# Designing an antibody against a Devosia DUF6894 protein

The target is a DUF6894 domain-containing protein from an unclassified Devosia.

Target sequence: MPRFFFDISEDDKTVVDPDGHELPSVQKAHEEAVRTTSELSMDTACTTKAHAVKVAVSDASHHLICTTNVSFDPGEIDI

Starting antibody Fv, numbered sequentially along each chain: VH: QVQLQESGPGLVKPSETLSLTCTVSGFSVSDYDNHWVRQAPGKGLEWLGVIYSSGSTYYNTPFTSRLTISVDTSKNQFSLKLSSVTAADTAVYYCARGEGTYIAHWGQGTLVTVSS VL: EIVLTQSPDFQSVTPKEKVTITCRASQSILKLVHWYQQKPDQSPKLLIKHASELDSGIPSRFSGSGSGTDFTLTINSLEAEDAATYYCQQSYDEPLTFGQGTKLEIK

Predicted starting complex, target first:
């Protein structure tokens, strides 16, 4: 299986994936990035503050394949 | 410098097994994904399969029952075996090294003819 | 699985002209399209990776574009040495697949 690297940014903080993960294809890596972004956004959804989650997927040559992003805006009081 | 060279018999009888070896230099065969691609005379490129650096394989659908790709790290080689060949398997066979998600380096190719 | 359809199959072109070759994928594949040049009796040679990135040593008259399902290879000022067959290839999902090829000839 090919290897992919998932670098995760929450707002301004980035965690680089040093080891990578074997997945069956780019399609599966893309799907995993979407799922990871959604799960991380849900984990922080208990705040009333805006936040952003980004997952950057790279291949074994460390070339960027895709990014997935979720931005949460809790809104303001409607008048 | 990265080099790949195909070797094996140029003539194979129908129903027998086509066997090719790719000898690589400039890299360790176990550090990259390595592919086999063929091209029938006057036709386009056909991807046969890959052996990943992990040792797992993936074979193109028409070949899943006939194709074996393997690696010999001590000789820095990877190989192809295609069983039960017919005239439709006559082609130039290329070995190639992957670079992440694309194929970057190709052997010179070797013609294999399936004929009585 | 993923079918790549190139257009045209064949084109006869005059030197110095602009040439455009298209590759259409049967589903969205991000930018996971790569372009190869194959001259008669030679191995394929990588030209463009990830839809738009020139490989090292490839002349700047070659360019690529596209995302999703529609991709283009452009030769901005055709040279005589560009007479070849051109293939697109996808790496979004296994099995890896090639387009059927586009043969360019020089008038």
């Amino acid at each position: 299986m090919p290897r992919f690297f998932f670098d995760i940014s929450e707002d301004d903080k980035t965690v680089v994936d040093p080891d990578g993960h074997e997945l069956p294809s780019v399609q599966k890596a893309h799907e995993e990035a979407v799922r990871t972004t959604s799960e991380l956004s849900m984990d922080t959804a208990c705040t009333t503050k805006a936040h952003a989650v980004k997952v950057a997927v790279s291949d074994a040559s460390h070339h960027l394949i895709c990014t997935t992003n979720v931005s949460f805006d809790p809104g303001e009081i409607d008048i | 410098q990265v080099q790949l060279q195909e070797s094996g018999p140029g003539l194979v009888k129908p129903s027998e097994t086509l066997s090719l070896t790719c000898t690589v230099s400039g890299f360790s065969v176990s550090d990259y994904d390595n592919h086999w691609v063929r091209q029938a005379p006057g036709k386009g490129l056909e991807w046969l399969g890959v052996i990943y650096s992990s040792g797992s394989t993936y074979y193109n659908t028409p070949f899943t029952s006939r194709l074996t790709i393997s690696v010999d790290t001590s000789k820095n080689q990877f190989s192809l075996k295609l069983s039960s060949v017919t005239a439709a398997d006559t082609a130039v066979y290329y070995c190639a090294r992957g670079e992440g998600t694309y194929i970057a380096h190709w052997g010179q190719g070797t013609l294999v003819t399936v004929s009585s | 699985e993923i079918v790549l359809t190139q257009s045209p199959d064949f084109q006869s072109v005059t030197p110095k002209e602009k040439v455009t070759i298209t590759c259409r994928a049967s589903q969205s594949i991000l930018k996971l399209v790569h372009w190869y040049q194959q001259k008669p009796d030679q191995s394929p040679k990588l030209l463009i990776k990830h839809a738009s990135e020139l490989d090292s040593g490839i002349p700047s008259r070659f360019s690529g574009s596209g995302s999703g399902t529609d991709f283009t290879l452009t030769i901005n000022s055709l040279e005589a040495e560009d007479a070849a067959t051109y293939y697109c290839q996808q790496s979004y999902d296994e099995p890896l697949t090639f387009g059927q090829g586009t043969k360019l000839e020089i008038k």

All structures and binding effects here are computed predictions, and none has been tested by experiment.

## The light chain at target H63 and H30

The first mutant carries light-chain E53->R in CDR-L2 and is predicted to bind far more weakly. The original glutamate lies against target H63 and hydrogen bonds to it, whereas the arginine version has no reliable binding pose. Arginine is longer, reverses the charge and cannot accept a hydrogen bond as glutamate does, so it probably makes a poor partner for this histidine. The parent sequence, meaning the best design so far, keeps E53.

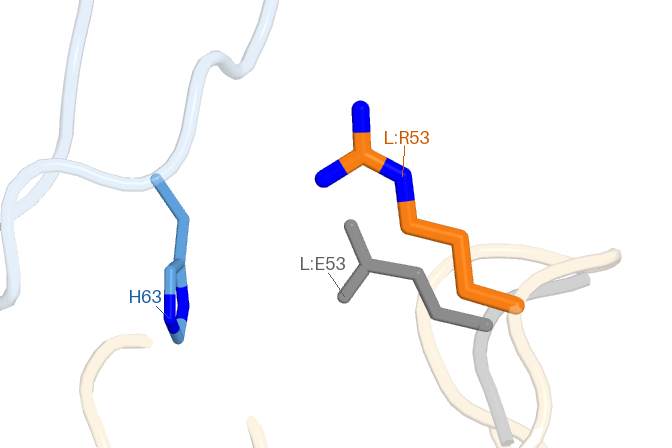
Light-chain E53->R beside target H63, with the old side chain in gray, the new one in orange and the target in blue. Here and below, any dashes link polar atoms that lie close in one sampled model; the text follows the consensus of the predictions, so the two can differ.

Light-chain Y92->R, in CDR-L3, gives a large predicted loss. The tyrosine rests against the target's helical residues V26 and Q27, pairs with both through backbone hydrogen bonds, and also hydrogen bonds to target H30. With arginine, the antibody's placement becomes uncertain. A flexible, charged side chain may fail to brace the loop as the ring does, and Y92 stays.

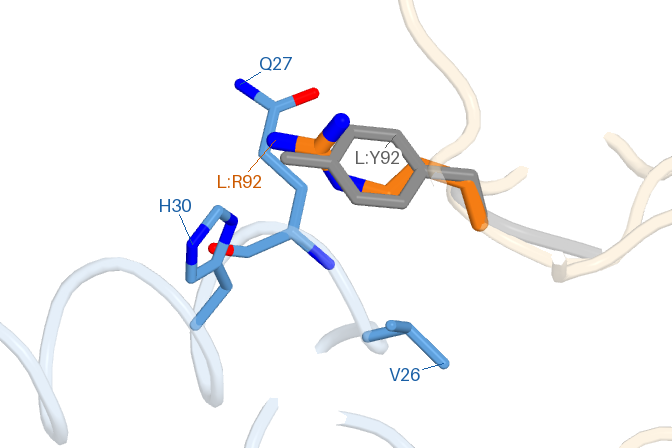
Light-chain Y92->R, laid onto the pose of the parent sequence, with target V26, Q27 and H30.

## CDR-H3 and CDR-L1

With heavy-chain Y102->V in CDR-H3, the modelled interaction gets stronger. Neither tyrosine nor valine makes lasting contact with the target, but the neighboring heavy-chain T101 gains a hydrogen bond to target D59. The smaller, branched side chain may let the loop settle in a way that favors this bond. V102 becomes part of the parent sequence.

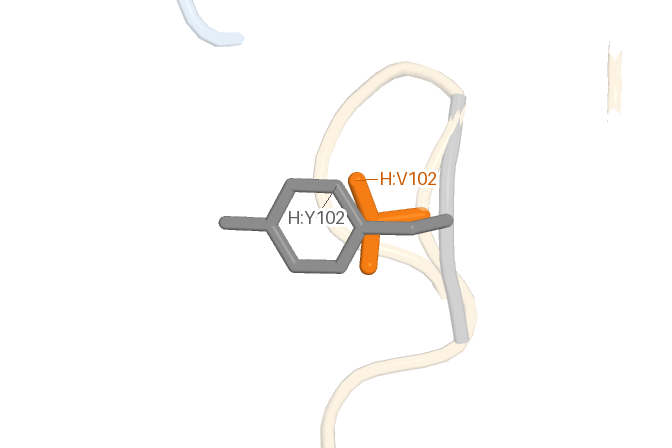
Heavy-chain Y102->V, with no target residue close enough to be drawn.

In CDR-L1, light-chain L30->Y makes the modelled interaction much weaker. Leucine sits against H30 on the target's helix, and the tyrosine mutant yields no trustworthy arrangement of the complex. One possibility is that the longer, rigid ring does not fit where leucine does. The substitution is dropped.

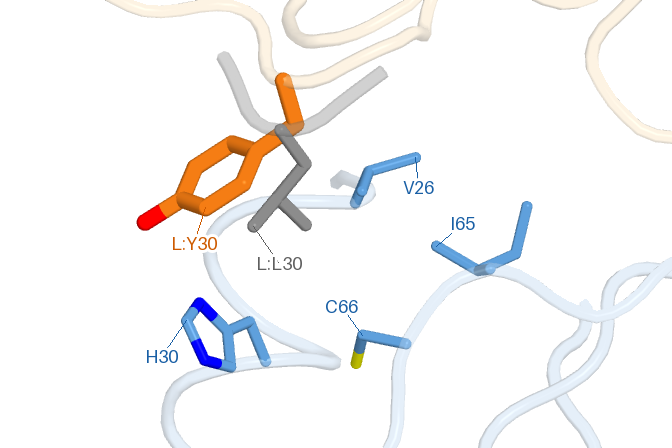
Light-chain L30->Y with target V26, H30, I65 and C66.

The heavy-chain G100->Y mutant is predicted to bind much more weakly. This CDR-H3 glycine only skims target D59, A60 and S61, yet with tyrosine in its place the binding pose is no longer well defined. Light contact need not mean spare room: the loop may pass too close for a bulky side chain, or need a backbone shape that glycine adopts easily. G100 is retained.

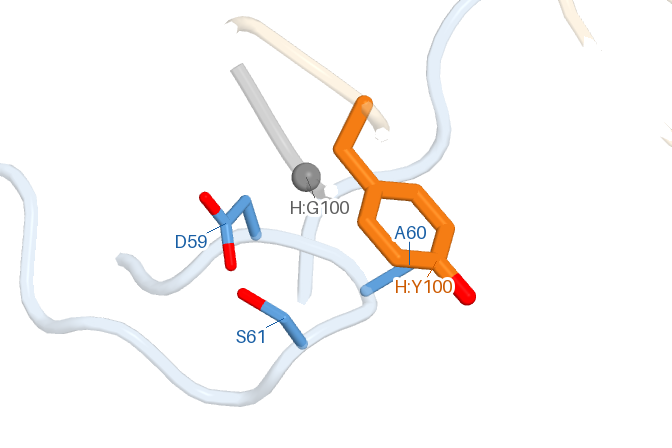
Heavy-chain G100->Y next to target D59, A60 and S61.

One position along, heavy-chain T101->Y produces a large predicted loss. In the parent sequence, threonine nestles against target V26 and D59 and hydrogen bonds to D59 through both backbone and side chain. The mutant cannot be placed with confidence. Tyrosine also has a hydroxyl, but holds it much farther from the backbone, probably too far to reproduce this compact arrangement. Threonine stays.

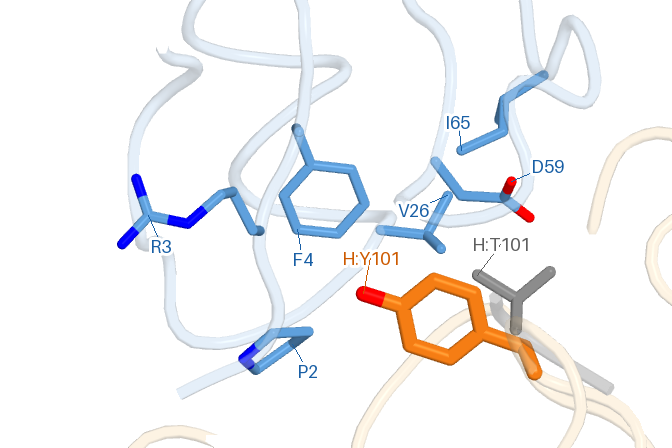
Heavy-chain T101->Y among target residues including F4, V26, D59 and I65.

## Polar side chains in CDR-L3 and CDR-H2

Light-chain D93->N leaves predicted binding about the same. Aspartate hydrogen bonds to target S25 and leans on target Q27. The similarly shaped asparagine keeps both contacts and adds a hydrogen bond to that same glutamine. The negative charge therefore looks dispensable, and the extra bond brings no clear benefit, perhaps because it merely replaces one with water. The parent sequence keeps D93.

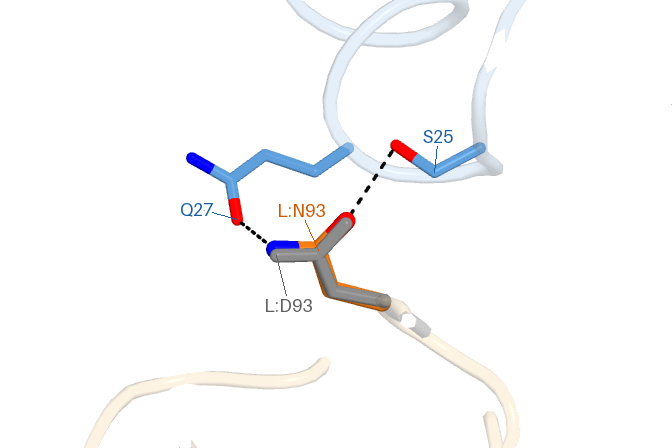
Light-chain D93->N with target S25 and Q27.

Heavy-chain S54->G, in CDR-H2, is predicted to bind more tightly. The serine hydrogen bonds to the backbone of target M1 in the starting design, but in the current parent sequence it only grazes target M1 and E22. Glycine keeps just the faint contact with E22. These contacts do not explain the gain, though glycine might ease a turn in the loop. G54 is carried forward alongside V102.

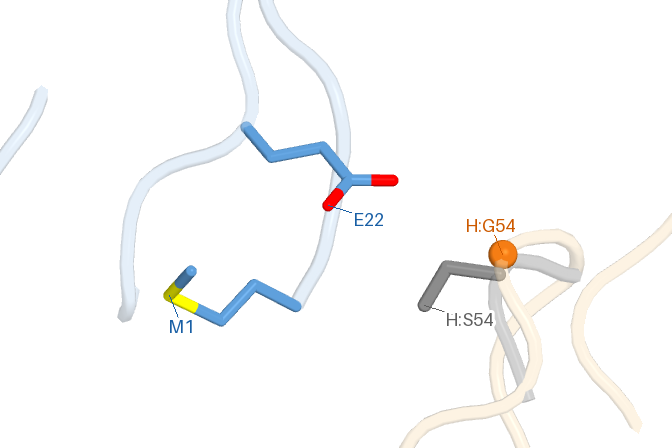
Heavy-chain S54->G near target M1 and E22.

## Facing the target helix and the D59 to S61 stretch

For light-chain L30->P, the result is a large predicted loss. Leucine's contact with target H30 gives way to a complex with no dependable pose. Proline is also nonpolar, but it reaches less far and constrains the backbone, and either difference could spoil the fit. It is not adopted.

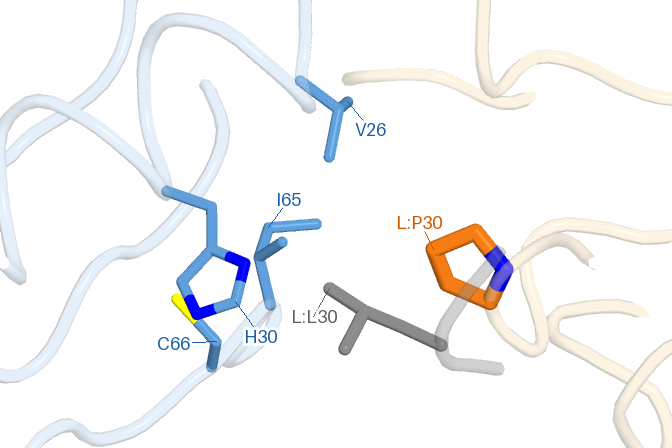
Light-chain L30->P facing target V26, H30, I65 and C66.

Heavy-chain G100->R weakens the modelled interaction sharply. Where glycine brushes past target D59, A60 and S61, arginine leaves the binding geometry unresolved. A positive charge near target D59 might look attractive, but the shared outcome with tyrosine points to bulk or lost backbone freedom as the likelier issue. Glycine remains.

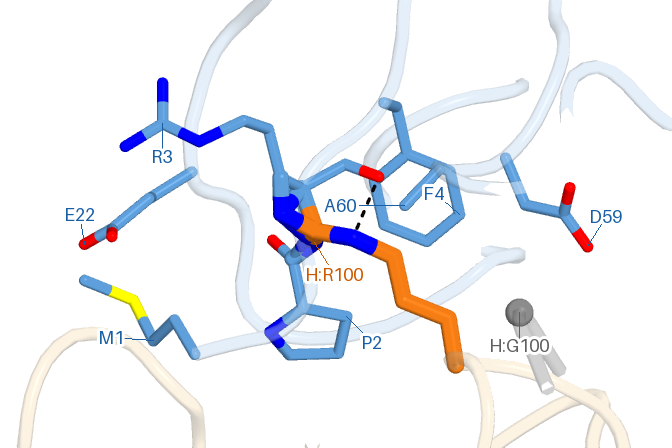
Heavy-chain G100->R with target residues including F4, E22, D59 and A60.

With light-chain L30->S, the antibody is predicted to bind far more weakly. No convincing pose emerges, and a short, polar serine probably cannot supply the nonpolar surface that leucine presents to target H30. Excess bulk thus seems not to be the only hazard at this position. The parent sequence is unchanged.

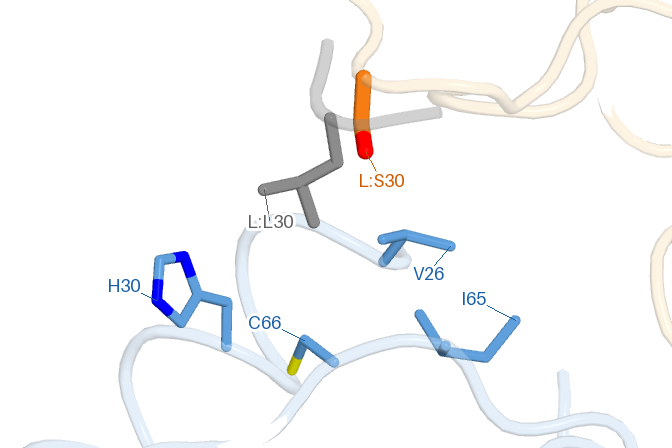
Light-chain L30->S beside target V26, H30, I65 and C66.

## The target's N-terminus

Heavy-chain Y52->F brings a predicted loss. Both rings lie against target M1 and P2, so the contacts do not account for the difference. The substitution removes only the hydroxyl, which may help position the ring or interact with nearby water. Y52 is kept.

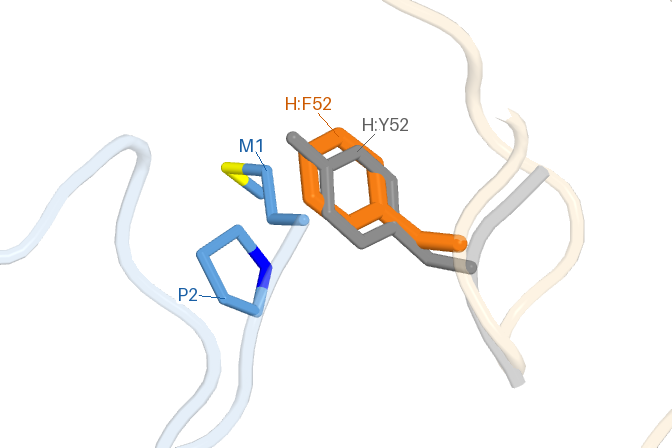
Heavy-chain Y52->F against target M1 and P2.

## CDR-L1 and CDR-L3

The light-chain L30->W mutant shows a large predicted loss. Leucine contacts target H30, while tryptophan spreads over target V26, H30, I65 and C66. At the same time, light-chain Y92 loses its backbone hydrogen bonds to target V26 and Q27. The large ring appears to gain local contact by shifting CDR-L3 against the helix, a reminder to check the whole interface after any substitution. Leucine stays, apparently suiting this site in both size and shape.

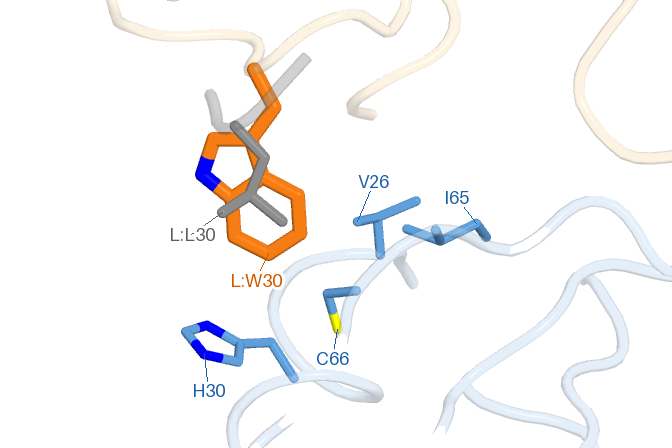
Light-chain L30->W with target V26, H30, I65 and C66.

After light-chain E94->S, the modelled interaction is essentially unchanged. Glutamate rests against target S25, while serine makes only glancing contact with target P24 and S25. Shedding both length and charge at no clear cost suggests that this side chain contributes little. The parent sequence retains E94.

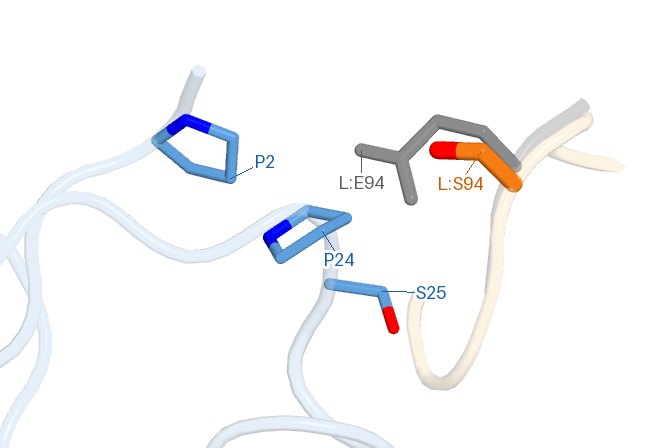
Light-chain E94->S near target P2, P24 and S25.

Light-chain Y92->T is predicted to bind much more weakly. In the parent sequence, tyrosine covers target V26 and Q27 and pairs with their backbone, but the threonine mutant finds no well-supported pose. Threonine and arginine both have the backbone groups for those bonds, so their similar outcomes suggest that the tyrosine side chain holds the arrangement together. Y92 remains.

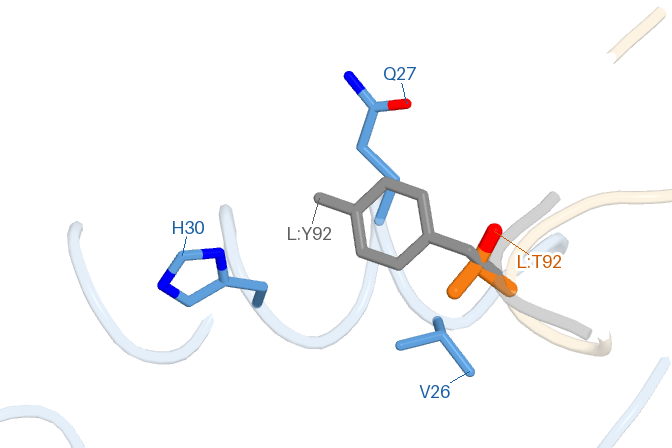
Light-chain Y92->T with target V26, Q27 and H30.

Light-chain L96->W gives a predicted gain. Neither residue touches the target consistently, so direct contacts offer no explanation. This part of CDR-L3 usually lies where the heavy and light chains meet, and a larger aromatic side chain might support the binding loops from beneath. W96 joins the parent sequence.

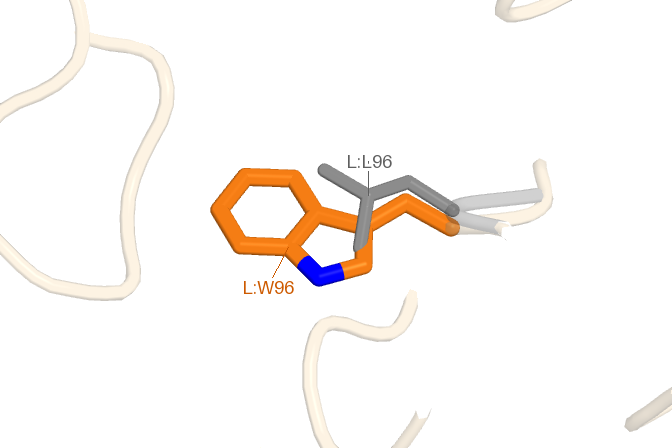
Light-chain L96->W, with no target residue near enough to show.

## The whole interface

The best design combines heavy-chain S54->G and Y102->V with light-chain L96->W. It is predicted to bind far more tightly than the starting antibody, and its interface is modelled with confidence.

Final design: VH: QVQLQESGPGLVKPSETLSLTCTVSGFSVSDYDNHWVRQAPGKGLEWLGVIYSGGSTYYNTPFTSRLTISVDTSKNQFSLKLSSVTAADTAVYYCARGEGTVIAHWGQGTLVTVSS VL: EIVLTQSPDFQSVTPKEKVTITCRASQSILKLVHWYQQKPDQSPKLLIKHASELDSGIPSRFSGSGSGTDFTLTINSLEAEDAATYYCQQSYDEPWTFGQGTKLEIK

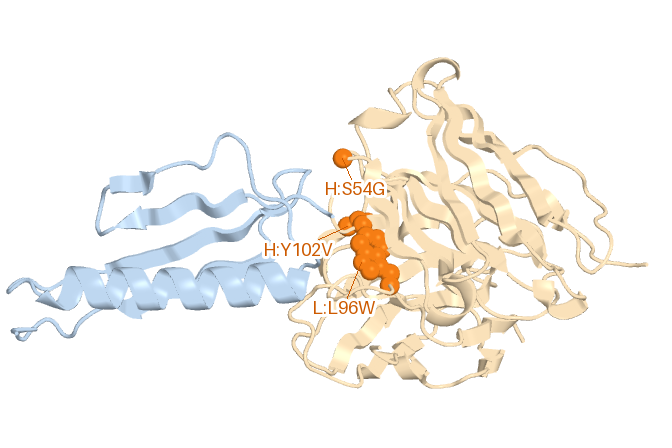
The final complex, with the target in pale blue, the antibody in pale orange and the changes at heavy-chain 54 and 102 and light-chain 96 as orange spheres.

At the target's helix, the predictions favor tyrosine at light-chain 92, with its backbone paired to target V26 and Q27, and a medium-sized nonpolar leucine at light-chain 30 against target H30. At target D59 and S61, they favor glycine at heavy-chain 100 followed by a compact, hydrogen-bonding threonine. Tyrosine is preferred over phenylalanine at heavy-chain 52, against target M1 and P2, and glutamate over arginine at light-chain 53, beside target H63.

Other contacts in the final model are untested by substitution. Light-chain L32 and H50 rest on target V26 and H63 respectively, light-chain Q27 hydrogen bonds to the target's own Q27, and heavy-chain S56 bonds to the backbone of target M1. Light-chain D93 and E94 also meet the target, but each tolerates a neutral polar replacement.

The predictions argue against bulky side chains at heavy-chain 100 and 101, a positive charge at light-chain 53, removing the ring at light-chain 92, and much larger, smaller or more constrained residues at light-chain 30. They favor preserving those contacts and tuning positions that touch the target little or not at all, with glycine at heavy-chain 54, valine at heavy-chain 102 and tryptophan at light-chain 96.